# Fitting a minibinder to a phosphatase-like domain

The surface this binder covers has three parts: a helix, the strands beside it, and neighboring loops that carry charged side chains. It belongs to the target, a beta-lactamase hydrolase-like protein phosphatase-like domain-containing protein. The 77-residue minibinder lays two helices across this patch.

Target sequence: MDIRQVDDNYSVSGQIEPDDVRDIAAEGFRTIICNRPDGEGGPEQPEFSEIARVAEKAGLATYYIPVVGGQLTQEDVDAMAAALDEAEGPILGYCRSGARSTNIYGIVQQQKRG

Starting binder: DEEVEEEEKKKERKIREVLEDIINNIILMIIFGSNPSGSDSVLRRVYINMLYNLAAELARLRRLIEELRRIRRRRRQ

The two are predicted to dock like this:
Amino acid sequence: MDIRQVDDNYSVSGQIEPDDVRDIAAEGFRTIICNRPDGEGGPEQPEFSEIARVAEKAGLATYYIPVVGGQLTQEDVDAMAAALDEAEGPILGYCRSGARSTNIYGIVQQQKRG
Amino acid sequence: DEEVEEEEKKKERKIREVLEDIINNIILMIIFGSNPSGSDSVLRRVYINMLYNLAAELARLRRLIEELRRIRRRRRQ
Repeated sequence: MDIRQVDDNYSVSGQIEPDDVRDIAAEGFRTIICNRPDGEGGPEQPEFSEIARVAEKAGLATYYIPVVGGQLTQEDVDAMAAALDEAEGPILGYCRSGARSTNIYGIVQQQKRG
Repeated sequence: DEEVEEEEKKKERKIREVLEDIINNIILMIIFGSNPSGSDSVLRRVYINMLYNLAAELARLRRLIEELRRIRRRRRQ
């Protein structure tokens, strides 16, 4: 699991597994945001509900804000902005590689400045 | 034979996913980075992470292509 820090409150990674949640909690994260649609990677991809269930048992909040690759919408951006405003940090965003989780965060932060 | 064919199809699917992410990342980097906020450390760190993601995805694509070539050679035997 490669976690990369973007700023003081937000980090990204590629796909996580239910077994990773314990380590994520131990690292101090309080929220997980999933930006990967269920089913995208086939049967090897854990369902978001499975990760969310394990995360809730560990005391972490979760958000499901799937972003279809190449089709980032204003609705996605608005949902991400709302989640980022509500969520307790530090926050871990994930998708297949972390790229979408980085990109949507950047768009939200750019809109706040303009 | 069926196991190798399924392995090939799985690898091809992974390559498509990586290619789509690379293309989308490049498009967004062009849009986002064409006028980066030079004084804004958050936006600068986002852009640096986009570069990291691109480099990592390119390296992953190269490995997946080599693996697919190896699978296809085994099928021809």

Every structure here, and every rise, fall or tie in binding, is a computational estimate rather than a measurement. Each design is made from the best one so far, the parent sequence, and compared with it.

## The target's helix and the Arg96 loop

In which direction does Met50Tyr push predicted binding? Sharply downward. Met50, on the binder's second helix, rests against Asn103 of the target's helix, and with tyrosine there the binder has no reliable placement. A rigid ring may not fit where flexible methionine does.

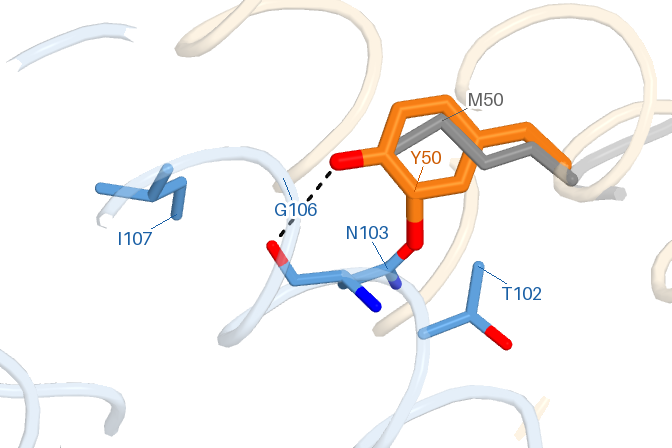
Met50Tyr near the target's Asn103, with the old side chain in gray, the new one in orange and target residues in blue. Only one of the repeated predictions is pictured each time, with dashes for its possible hydrogen bonds; the text goes by what most predictions agree on, which may be fewer bonds.

Does Glu17Val reduce the binder's modelled hold on the target? No, the hold is about the same. Glu17, on the binder's first helix, only grazes the target's Glu40 and Arg96, and valine makes no lasting contact. Little is lost or gained, and the starting binder remains the parent sequence.

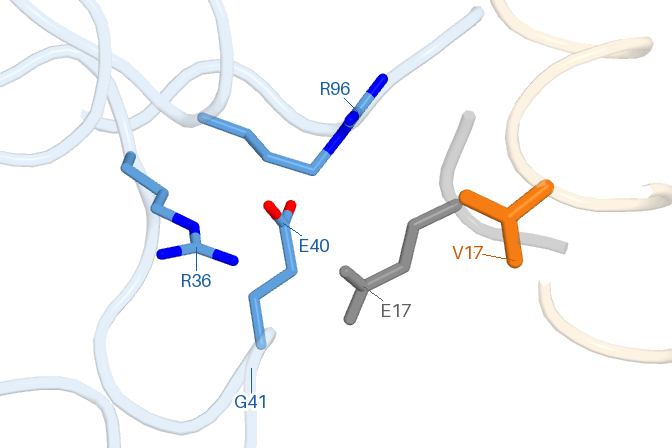
Glu17Val with the target's Glu40 and Arg96.

Does Val46Lys + Glu57Asp leave binding unchanged? No, predicted binding drops steeply. On the binder's second helix, Val46 nestles against the target's Tyr105 and Gly106, while Glu57 forms a salt bridge, a pairing of opposite charges, with the target's Arg96. The new design finds no dependable fit. Lysine may be too long and charged for its spot, or aspartate too short to reach, but the two effects cannot be separated.

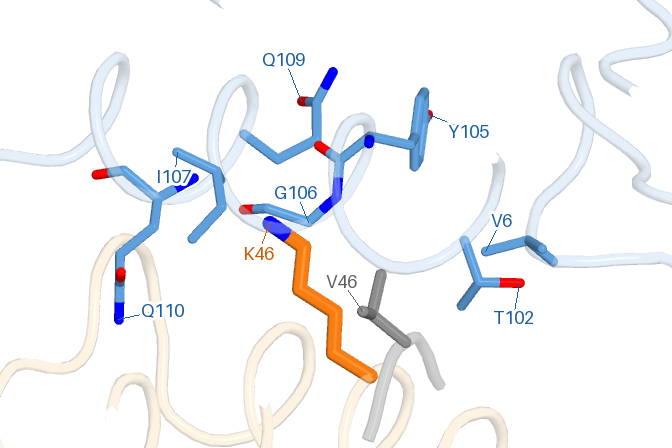
Val46Lys laid onto the parent sequence's pose, beside the target's Tyr105 and Gly106.

Will Asp21Trp let the binder engage the target more strongly? No, it is expected to engage far less strongly. Asp21, on the binder's first helix, also makes a salt bridge to the target's Arg96. Tryptophan removes the charge and adds a large ring, either of which could explain why no convincing complex emerges.

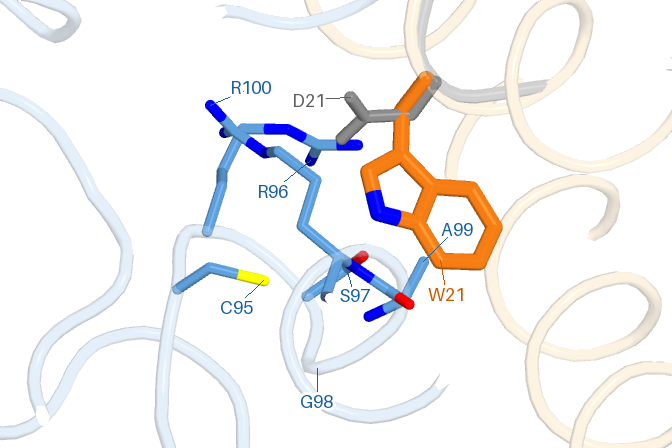
Asp21Trp laid onto the parent sequence's pose, near the target's Arg96 and Arg100.

## From the strands to the loops

Any binding penalty from Asn49Gln? None; the prediction is a bonus. Asn49, on the binder's second helix, just brushes the target's Arg4, Gln5, Val6 and Thr102. Glutamine carries the same amide one carbon farther out, which seems to be enough to settle against the target's strand residue Val12 and helix residue Thr102. The binder's Asp21 also picks up a salt bridge to the target's Arg100. This change is carried forward.

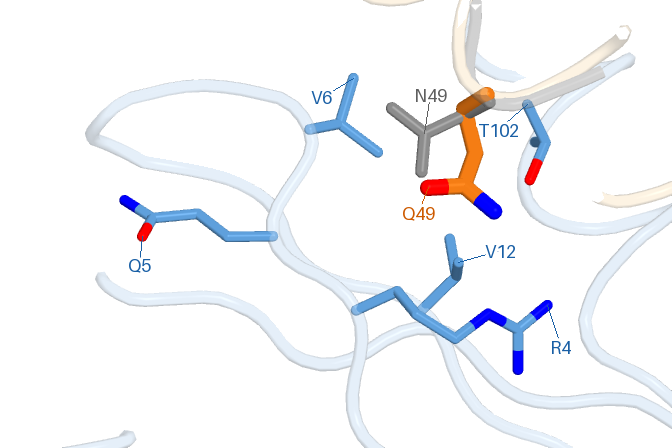
Asn49Gln among the target's Val6, Val12 and Thr102.

With Gln49 in place, is the Glu17Val version a better binder than the parent sequence? Yes, it is predicted to be the better one. Where glutamate skims the target's Glu40 and Arg96, valine now leans on Arg96, plausibly along the arginine's hydrocarbon stem. Farther away, the binder's Phe32 gains a backbone hydrogen bond to the target's Gln110, and the binder's Asn35 meets that same residue. The recently gained bridge to the target's Arg100 disappears.

Val17 is kept. The same change was neutral earlier, so its value appears to depend on the rest of the sequence, perhaps through a small shift in how the binder sits.

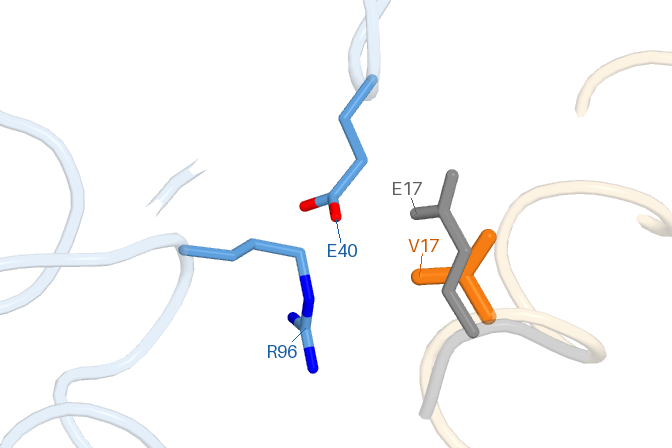
Glu17Val beside the target's Arg96 and Glu40.

## Along the face of the target's helix

Which way does Asn35Leu + Val46Tyr move computed binding? A long way down. In the parent sequence, Asn35 in the binder's loop touches the target's Gln110, and the binder's Val46 lies over the target's Tyr105 and Gly106. The new design cannot be placed with any certainty. Glycine has no side chain and lets helices approach closely, so tyrosine could wedge them apart, though the loop change may also contribute.

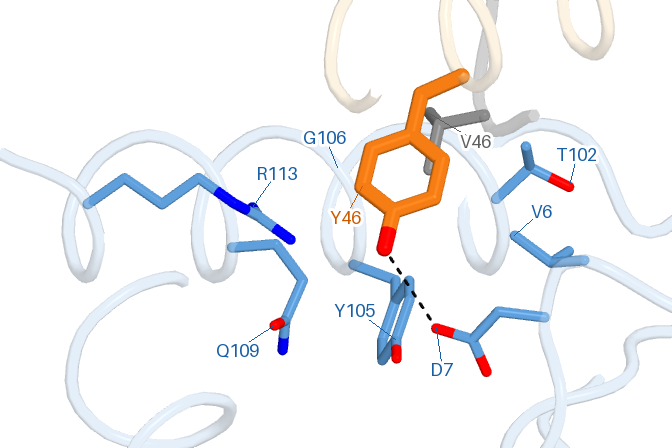
Val46Tyr with the target's Tyr105, Gly106 and Gln109.

Does Val46Ser loosen the binder's hold? Yes, the predicted hold is greatly reduced. Valine's fit against the target's Tyr105 and Gly106 gives way to an uncertain arrangement of the two proteins. Serine is small, so crowding is an unlikely cause. Taken with the lysine and tyrosine designs, this single change suggests that the site needs a side chain both compact and nonpolar.

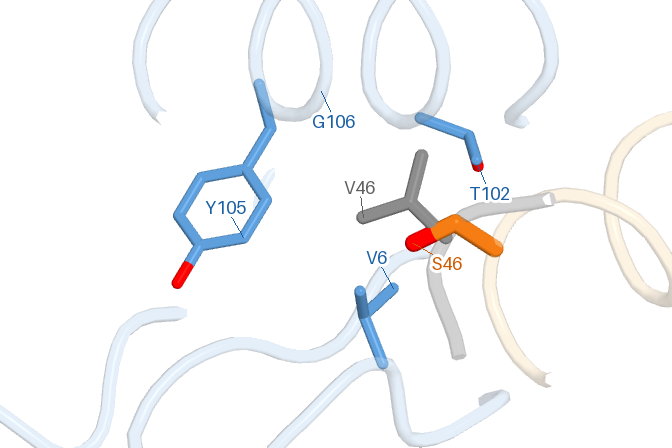
Val46Ser opposite the target's Tyr105 and Gly106.

Does binding stay the same with Leu28Gln + Glu57Trp? No, modelled binding falls a great deal. Leu28, on the binder's first helix, lies against the target's Asn103, and the binder's Glu57 pairs with the target's Arg96 while touching Ser97. With both replaced, no trustworthy binding position appears. The cause could be lost nonpolar surface, lost charge or the bulk of tryptophan.

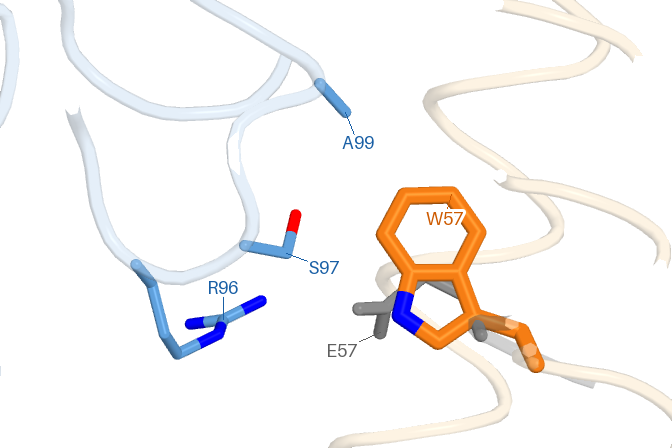
Glu57Trp near the target's Arg96 and Ser97.

Will Val18Ile + Leu43Tyr give stronger engagement? No, much weaker engagement is predicted. Val18, on the binder's first helix, hardly reaches the target's Arg96, whereas Leu43, on its second helix, sits among the target's Gln109, Gln110 and Arg113. The changed binder has no well-defined seat. A bulky ring in that enclosed spot is the likelier culprit, but neither change is tested alone.

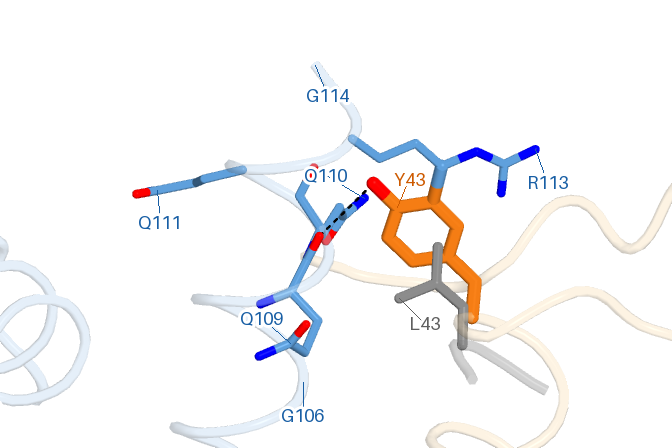
Leu43Tyr among the target's Gln109, Gln110 and Arg113.

Is there a binding cost to Leu28Phe? None; it brings a computed gain. The binder's leucine touches the target's Asn103, and phenylalanine keeps that contact while reaching the target's Leu72 and Ile107. These nonpolar side chains apparently offer a surface that the larger ring can cover. Phe28 joins the parent sequence.

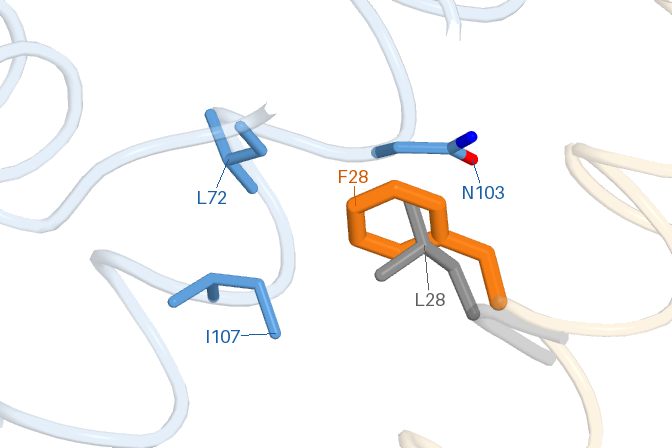
Leu28Phe with the target's Leu72, Asn103 and Ile107.

## Polar contacts at the target's Arg96 and Thr102

Is the Asp21Asn version a better binder than the parent sequence? No, it is predicted to be far poorer. The binder's Asp21 pairs with the target's Arg96, and with asparagine the complex becomes uncertain. Asparagine has nearly the shape of aspartate but is neutral. Since tryptophan also fares badly here, the missing negative charge is the simplest explanation for both.

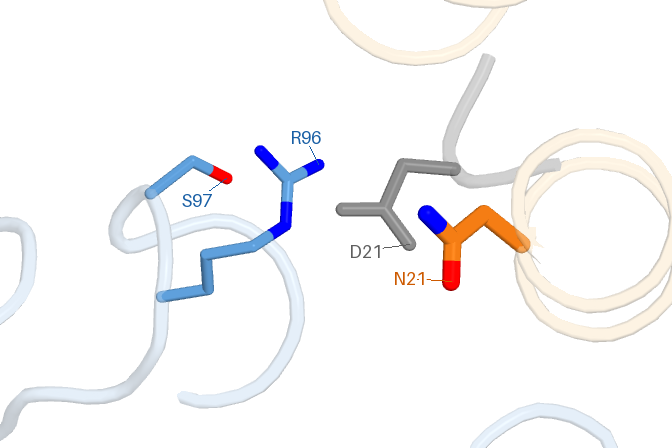
Asp21Asn beside the target's Arg96 and Ser97.

Where does Asn53Leu send predicted binding? Steeply downward. Asn53, on the binder's second helix, hydrogen bonds to the target's Arg4 and Thr102 and rests on Ala99. Leucine still touches Arg4 and Thr102, but its side chain cannot make those bonds, which probably accounts for much of the drop.

Other binder residues adjust too. Asn25 loses a hydrogen bond to the target's Asn103, and Arg45 leaves the target's Val6 and Asp7. New contacts from the binder's Asp21 and Gln49, to the target's Arg96 and Gln5 backbone respectively, do not compensate.

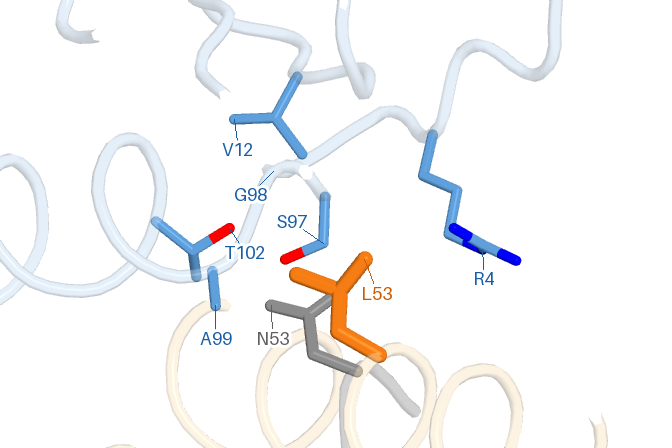
Asn53Leu near the target's Arg4, Ala99 and Thr102.

## The ends and flanks of the interface

Does Lys14Tyr + Leu43Met weaken the binder's hold? No, the modelled hold becomes firmer. Lys14, on the binder's first helix, has no stable partner, while tyrosine hydrogen bonds to the target's Arg96. The binder's Met43 keeps leucine's contacts with the target's Gln109, Gln110 and Arg113, perhaps because it can bend to fit.

Meanwhile, the binder's Phe32 reaches the target's Ile107, and the binder's Val42 and Met50 lose contact with the target's Gln109 and Asn103, respectively. Both changes are carried forward, although neither can be credited alone.

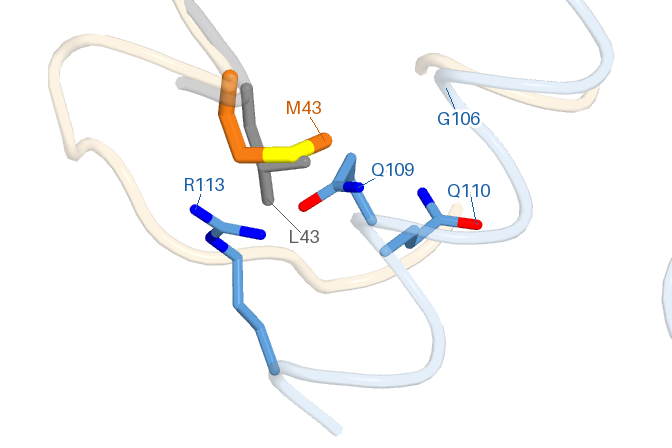
Leu43Met among the target's Gln109, Gln110 and Arg113.

Does Ile31Arg + Arg60Asp leave binding where it is? No, computed binding goes down. Position 31, on the binder's first helix, makes no consistent contact with either side chain. Arg60, on its second helix, sits near the target's like-charged Arg96, so an acid looks sensible, yet aspartate scarcely reaches it. The binder's Glu57 gains a hydrogen bond to the target's Ser97, but the binder's Val17 and Tyr52 stop resting on the target's Arg96 and Arg4. The contacts do not reveal which change is responsible, and neither is kept.

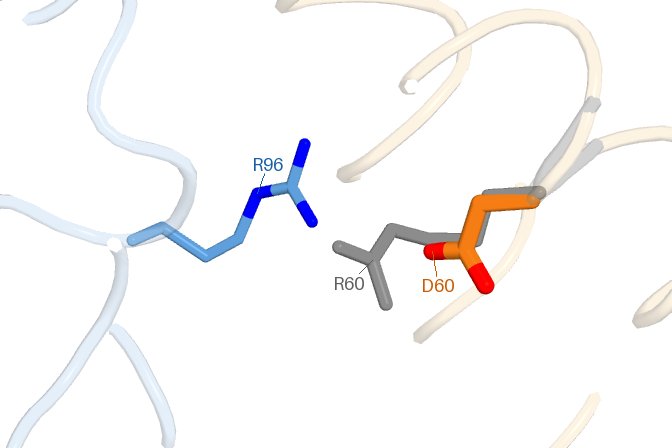
Arg60Asp with the target's Arg96.

Will Asn24Gly help the binder engage more strongly? No, it is expected to engage much less strongly. Asn24, on the binder's first helix, fits against Gly70 in a target loop, and glycine leaves only a trace of that contact. The binder's Tyr14 also loses its hydrogen bond to the target's Arg96, and the binder's Gln49 slips off the target's Val6 and Val12, although the bridge to the target's Arg100 returns. Glycine tends to destabilize helices, which may explain such distant effects.

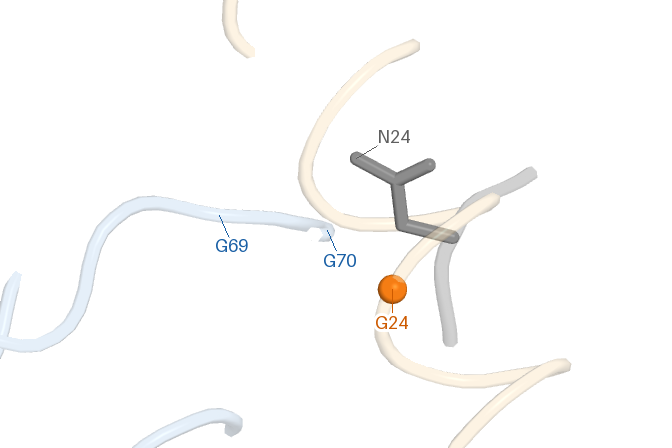
Asn24Gly opposite the target's Gly69 and Gly70.

## The interface as a whole

The best design overall carries Lys14Tyr + Glu17Val + Leu28Phe + Leu43Met + Asn49Gln, and is predicted to bind far better than the starting binder.

Final binder: DEEVEEEEKKKERYIRVVLEDIINNIIFMIIFGSNPSGSDSVMRRVYIQMLYNLAAELARLRRLIEELRRIRRRRRQ

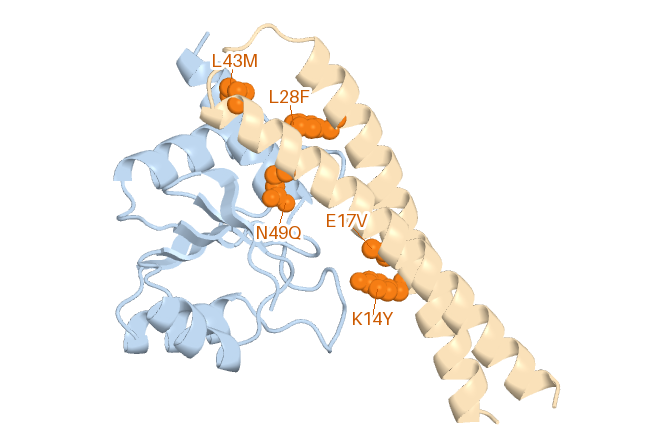
The final complex, with the target in pale blue, the binder in pale orange and side chains that differ from the start as orange spheres.

Along the target's helix, the predictions favor nonpolar side chains sized to their sites. On the binder, that means compact Val46 over the target's Gly106, aromatic Phe28 and Phe32 by the target's Ile107, and methionine or leucine at position 43. Toward the strands they favor amides, with the binder's Gln49 supplying reach and its Asn53 supplying hydrogen bonds.

Around the target's Arg96, the favored binder keeps a negative charge at position 21, accompanied by Glu57, Val17 and Tyr14. It also keeps Asn24 against the target's Gly70 loop.

The predictions argue against neutralizing the binder's Asp21, and against glycine at 24, serine at 46, tyrosine at 50 or leucine at 53. Large side chains at 46, tyrosine at 43 and replacements for Glu57 also look risky, though that evidence comes only from paired changes.